# Side-chain changes in a minibinder against a Nocardia RelE family toxin

Target, a type II toxin-antitoxin system RelE family toxin: MKYRFEWDPAARRELRAIALADARRILLAITALGEDPYAPELDVRKLTGADELYRLLVGRFRVIYRVDNGILVILVVAVGWRRDIYRGL

Starting minibinder, 90 residues: MKQKEFLEKMIEALEKKKKELSEENRELLDLFIEELRKLMEKDGEVTEDFFEFIFERISKISAYAKGGQLYFILYLAYLMVAQENEKENQ

Computed backbone of the complex, before any changes:
């Protein structure tokens, strides 16, 4: 991979708690992120400009991460369910 | 399940995927599997510290790999066994 991954401990626990089929899809998307975190086919949105904080959508889940382009590291901060999916119910 | 069984199941899953890897990534996988076998020399309970240790080893060995396939295979094998362990405890 072009980028190396690090994970906050909370994000590690969150992924372990997600059903395997969803976790597999999340991991597949994350490996694509590691090849190119700016690839247009990835559902990515920048959350803050100065902090390189981003959100990747994978089905019903979101992955929150930072990108350090100086050392080519992606830090996964959080993985969780998209709560905004349920706001319209 | 206990640590020894956890590691045995990981090794089994990883050996099945080894042929899908490049020669360089197969060598890295073999090093990781050897590390797991050394950990099996003693047993213990599957705890959060155990999970953190295994995950850290996955991250370290994957840093030497080209492409994402080794990282994906290692992490997925870990998650598969971790989920099986959680079902046994429910």
């Amino acid at each position: 991979m072009k980028y190396r991954f690090e994970w906050d401990p909370a994000a590690r626990r969150e992924l372990r708690a997600i059903a395997l089929a969803d976790a597999r899809r999340i991991l597949l998307a994350i490996t694509a992120l590691g090849e190119d975190p700016y690839a247009p086919e990835l559902d990515v949105r920048k959350l803050t400009g100065a902090d390189e904080l981003y959100r990747l959508l994978v089905g019903r889940f979101r992955v929150i991460y930072r990108v350090d382009n100086g050392i080519l590291v992606i830090l996964v901060v959080a993985v969780g369910w998209r709560r905004d999916i349920y706001r319209g119910l | 399940m206990k640590q020894k069984e956890f590691l045995e199941k990981m090794i089994e899953a990883l050996e099945k995927k080894k042929k899908e890897l490049s020669e360089e990534n197969r060598e890295l996988l073999d090093l990781f599997i050897e590390e797991l076998r050394k950990l099996m020399e003693k047993d213990g309970e599957v705890t959060e510290d155990f999970f953190e240790f295994i995950f850290e080893r996955i991250s370290k060995i994957s840093a030497y790999a080209k492409g994402g396939q080794l990282y994906f295979i290692l992490y997925l094998a870990y998650l598969m066994v971790a989920q099986e362990n959680e079902k046994e405890n429910q």

Binder helices 3 and 4 lay across a mostly helical target site, combining hydrophobic residues (F5, W7, L15, L20, L27, L28) with arginines (R12, R16, R24). All structures and binding effects here were computed, not measured.

## 1. S59I

Binder S59, in helix 3, only grazed target F5. The predicted change in binding was an increase, and S59I was carried forward. Isoleucine also barely reached F5, so contacts did not explain the gain, though a nonpolar side chain may have suited this aromatic neighborhood.

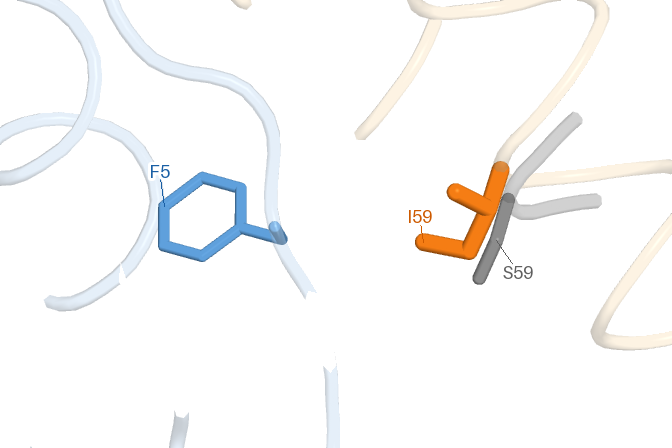
S59I beside target F5, with the old side chain gray, the new one orange and target residues blue. Dashes in these pictures mark polar contacts in a single prediction; a bond that most other predictions lack is treated as absent in the text.

## 2. F72W + L79I

In binder helix 4, F72 rested against target R24, L27 and L28, and L79 against L15 and R16. The takeaway was a sharp deterioration in predicted binding. W72 lost R24 and I79 lost R16. A larger ring or a β-branched side chain may have fitted poorly, but this variant could not separate them.

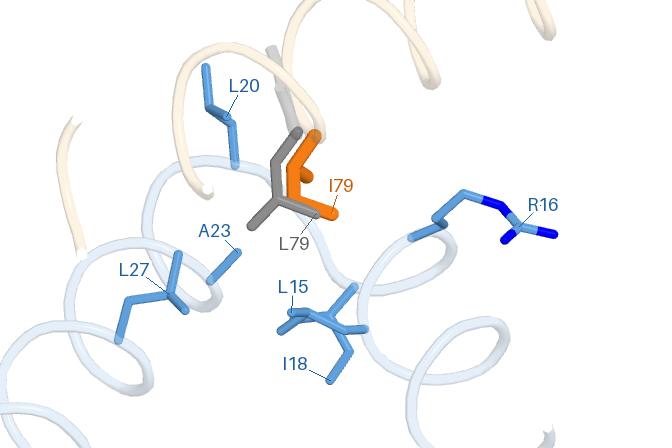
L79I with target L15, R16, L20 and L27.

## 3. F55Y

Binder F55, in helix 3, lay against target W7 and R12. F55Y probably made little difference to binding, and was not kept. Tyrosine retained both contacts and hydrogen-bonded to the W7 backbone, perhaps only repaying the cost of taking its hydroxyl out of water.

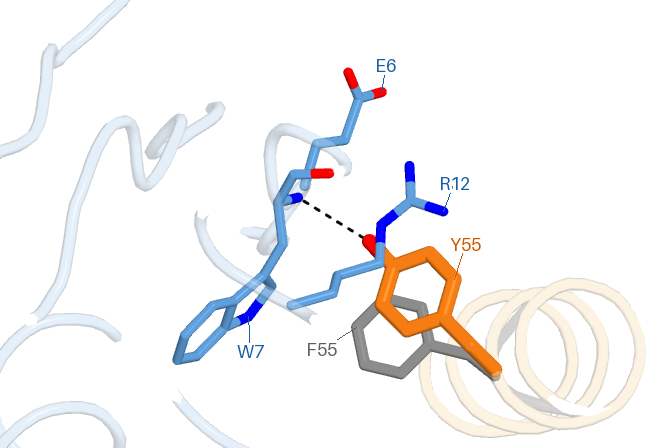
F55Y with target E6, W7 and R12.

## 4. Y75A + Y78R

In binder helix 4, Y75 touched target W7, L15 and L27, while Y78 touched R16. Predicted binding showed a large decrease. The variant could not be placed reliably on the target, leaving its contacts unknown. Alanine may have left a cavity, or arginine may have repelled R16.

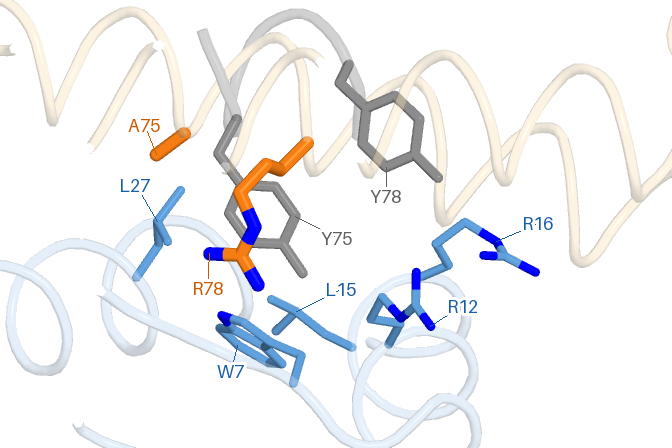
Y75A + Y78R laid onto the earlier design's pose, with target W7, L15, R16 and L27.

## 5. Y75H

This substitution changed only binder Y75, the ring against target W7, L15 and L27. Modelled binding improved, and Y75H joined S59I in the current lead. Histidine kept only the L27 contact, but binder E52 and E56 formed salt bridges with target R12, and binder Y71 reached I30. The smaller ring may have let the surrounding interface settle better.

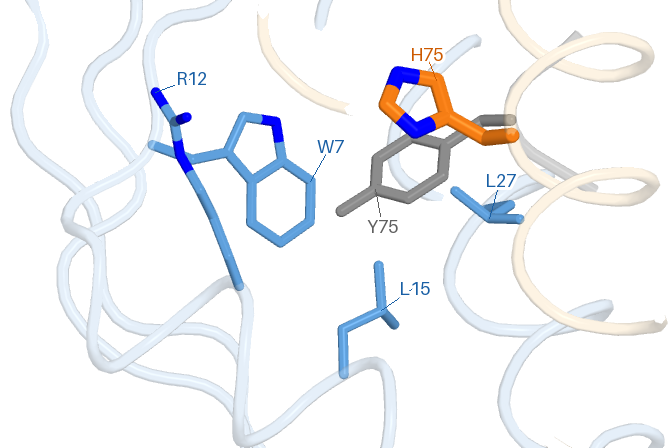
Y75H with target W7, R12, L15 and L27.

## 6. L76H + L79F

Binder L76, in helix 4, contacted target L20 and R24, and L79 contacted L15 and R16. The pair was predicted to impair binding severely. H76 lost L20, F79 added L27, and binder G67 lost its backbone hydrogen bond to target M1. Polarity at 76 or crowding at 79 could have been responsible.

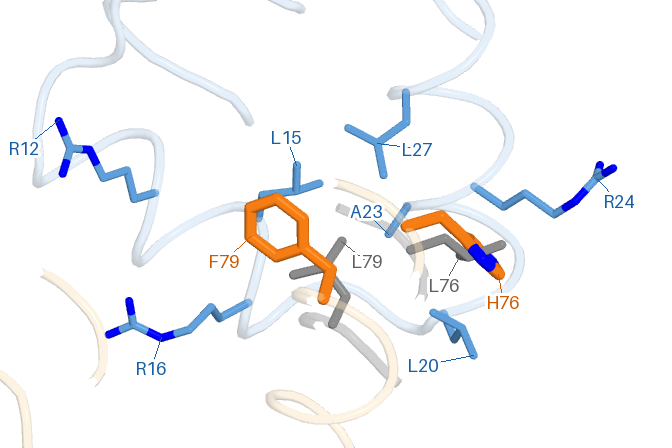
L76H + L79F with target L15, R16, L20, R24 and L27.

## 7. I59L + Q83M

Binder I59 brushed target F5 and W7. Q83, in helix 4, hydrogen-bonded to the backbone of target I18 and L20 and leaned on L20. Computed binding was essentially unchanged, so the current lead stood. L59 packed against F5 and W7, and M83 against R16 and L20. Extra packing may have offset the missing hydrogen bonds.

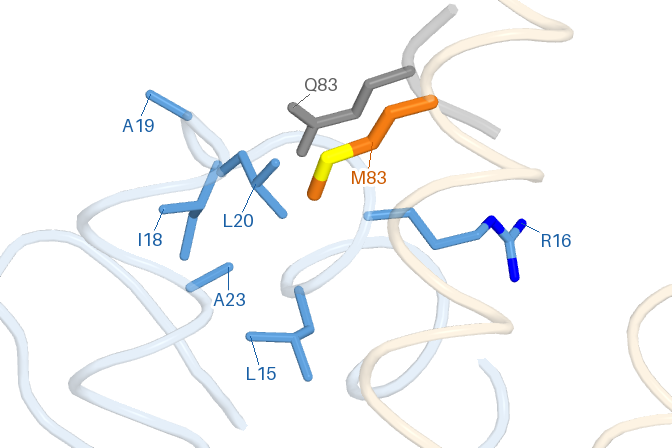
Q83M with target R16, I18 and L20.

## 8. E48D

Binder E48, in helix 3, formed a salt bridge with target R16. Here, predicted binding deteriorated. Aspartate made no lasting target contact, and binder F51 also lost R16. The charge was the same, but a side chain one methylene shorter apparently could not span the gap.

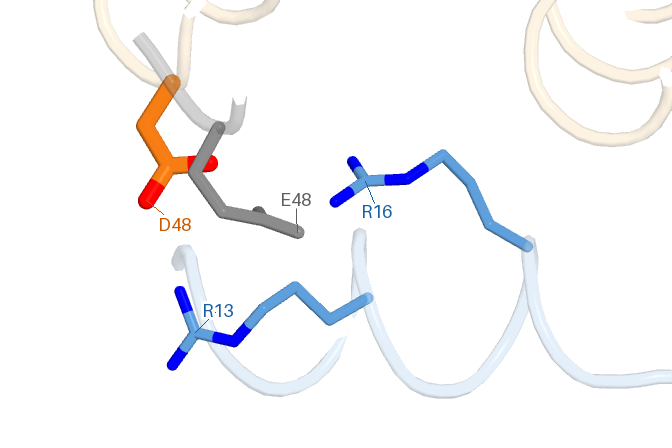
E48D with target R13 and R16.

## 9. Y71L + H75Y

Binder Y71, in helix 4, touched target M1, F5 and I30 and hydrogen-bonded to W7; H75 touched L27. These substitutions were expected to weaken binding greatly. L71 contacted M1, F5 and T31, while Y75 kept L27 and both packed against and hydrogen-bonded to W7. Restoring tyrosine undid an earlier gain and plausibly contributed, but leucine's share was unknown.

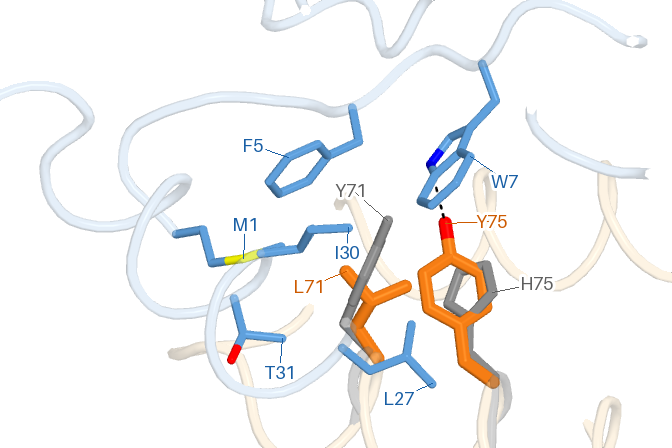
Y71L + H75Y with target M1, F5, W7, L27, I30 and T31.

## 10. Y71R

Binder Y71, with its W7 hydrogen bond and its contacts to target M1, F5 and I30, was replaced alone. The computed effect was a decrease in binding. Arginine retained only F5, and the bond between binder G67 and target M1 disappeared. A charged group probably suited this largely nonpolar patch poorly.

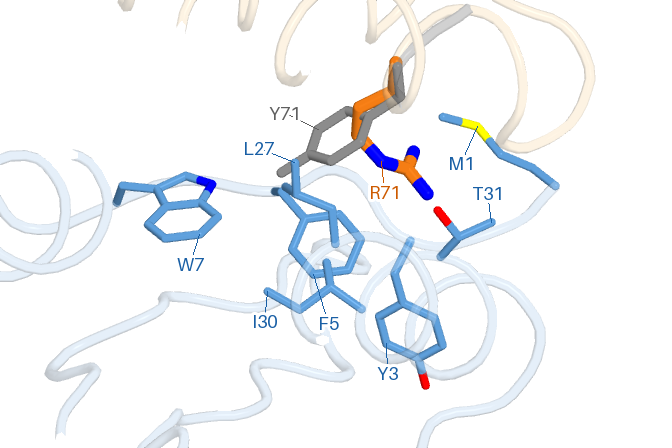
Y71R with target M1, F5, W7 and I30.

## 11. F55Y

Binder F55, still against target W7 and R12, was changed again, now with H75 present. This time, modelled binding deteriorated. Y55 kept both contacts and hydrogen-bonded to W7, but binder Y71, L76 and A82 lost target I30, L20 and R16, respectively, while other contacts formed. The hydroxyl's effect apparently depended on its surroundings, and it helped in neither design.

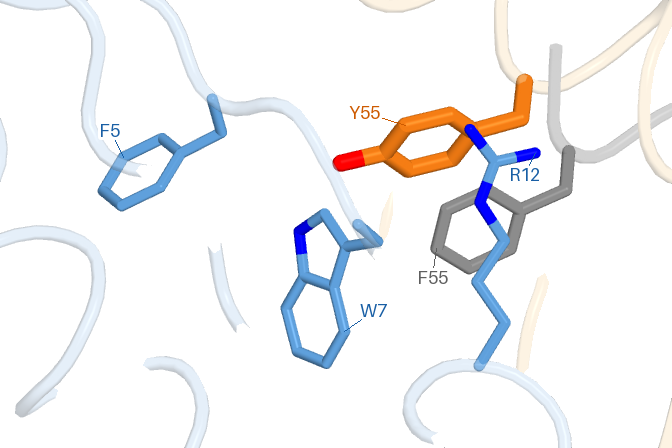
F55Y with target F5, W7 and R12.

## 12. F51N

Binder F51, in helix 3, lay against target R16. F51N probably impaired binding. Asparagine scarcely reached R16, and binder E56 lost its salt bridge to R12. A small polar side chain likely offered too little surface to support the arginine.

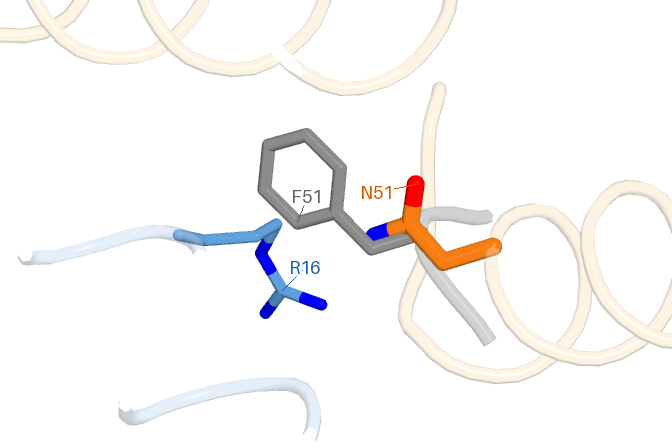
F51N beside target R16.

## 13. E48L

This variant replaced binder E48, the salt-bridge partner of target R16, with an uncharged residue. The predicted change was a steep decrease in binding, and no dependable binding pose emerged. Together with E48D, this suggested that position 48 needed both negative charge and reach.

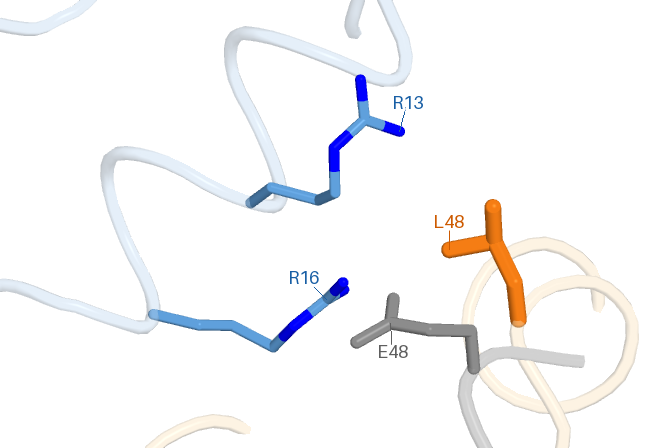
E48L with target R13 and R16.

## 14. F72W

Binder F72, against target R24, L27 and L28, was now changed alone. The upshot was weaker predicted binding. Tryptophan kept both leucines and gained T31, but again lost R24, so the larger ring seemed to fit less well. The drop was smaller than for F72W + L79I, hinting that L79I also hurt, although the current lead had changed in between.

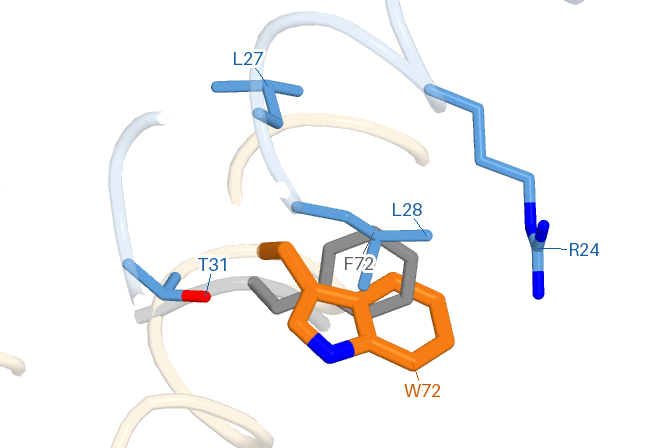
F72W with target R24, L27, L28 and T31.

## 15. Y71M + L76M

Binder Y71 contacted target M1, F5 and I30 and hydrogen-bonded to W7, while L76 contacted L20 and R24. The pair was predicted to improve binding, and both entered the current lead. M71 packed against M1, F5 and T31, M76 against R24 and L27, and binder I59 against W7.

Flexible, nonpolar methionines may have followed the surface better, though neither was tested alone. The gain came despite losing the hydrogen bonds from Y71 to W7 and from G67 to M1, so neither appeared essential.

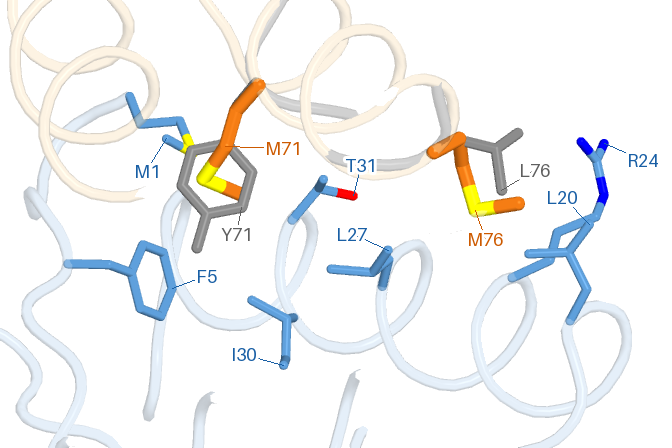
Y71M + L76M with target M1, F5, R24, L27 and T31.

## 16. F51L

Binder F51 still rested on target R16. The modelled change in binding was negligible, and F51 stayed. Leucine kept the contact, while binder Y78 gained R16 and A82 lost it. Compared with F51N, this suggested that nonpolar bulk mattered more than aromaticity.

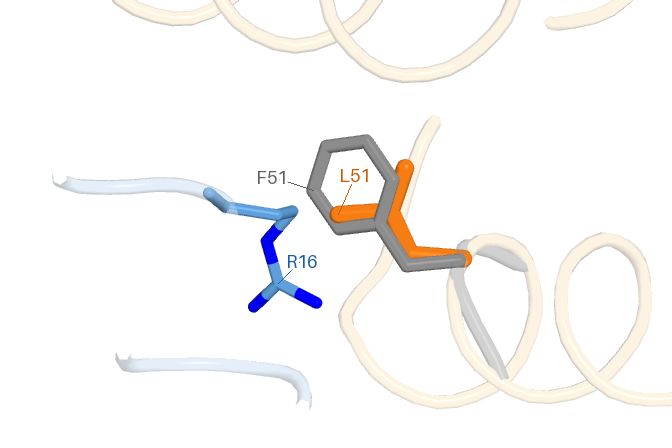
F51L beside target R16.

## The best design

The best design carried S59I + Y71M + Y75H + L76M. It was predicted to bind far better than the starting minibinder, with a confidently modelled interface.

Final sequence: MKQKEFLEKMIEALEKKKKELSEENRELLDLFIEELRKLMEKDGEVTEDFFEFIFERIIKISAYAKGGQLMFILHMAYLMVAQENEKENQ

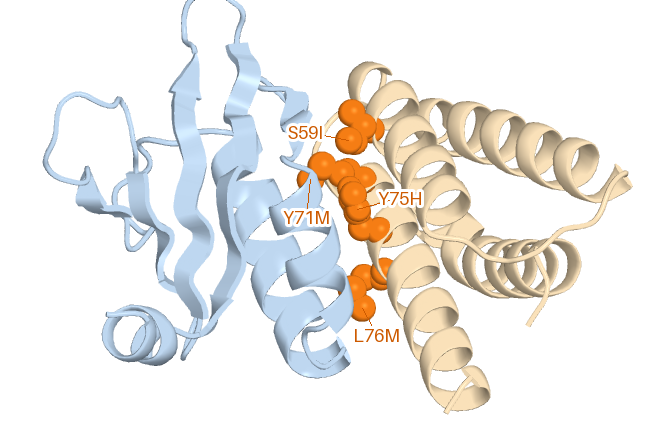
The final complex, with the target pale blue, the binder pale orange and side chains differing from the start as orange spheres.

## What this target wants from a binder

Around target R16, the predictions favored glutamate at binder position 48 and a sizeable hydrophobe, phenylalanine or leucine, at 51. Binder E52 and E56 paired with target R12, and Q83 bonded to the backbone of R16 and I18, although none was varied alone.

Along the hydrophobic surface, the predictions favored binder I59 and F55 against target W7, F72 against R24, L27 and L28, and histidine over tyrosine at 75, beside L27. Methionines at 71 and 76 were favored as a pair, covering M1, F5, T31, R24 and L27. Binder L79 remained against L15 and R16; both replacements fared poorly, but only alongside other substitutions.

The predictions argued against shortening or neutralizing E48, asparagine at 51, tyrosine at 55, arginine at 71 and tryptophan at 72. Overall, they favored well-placed acidic residues and side chains sized to the surface over extra bulk or added hydrogen bonds.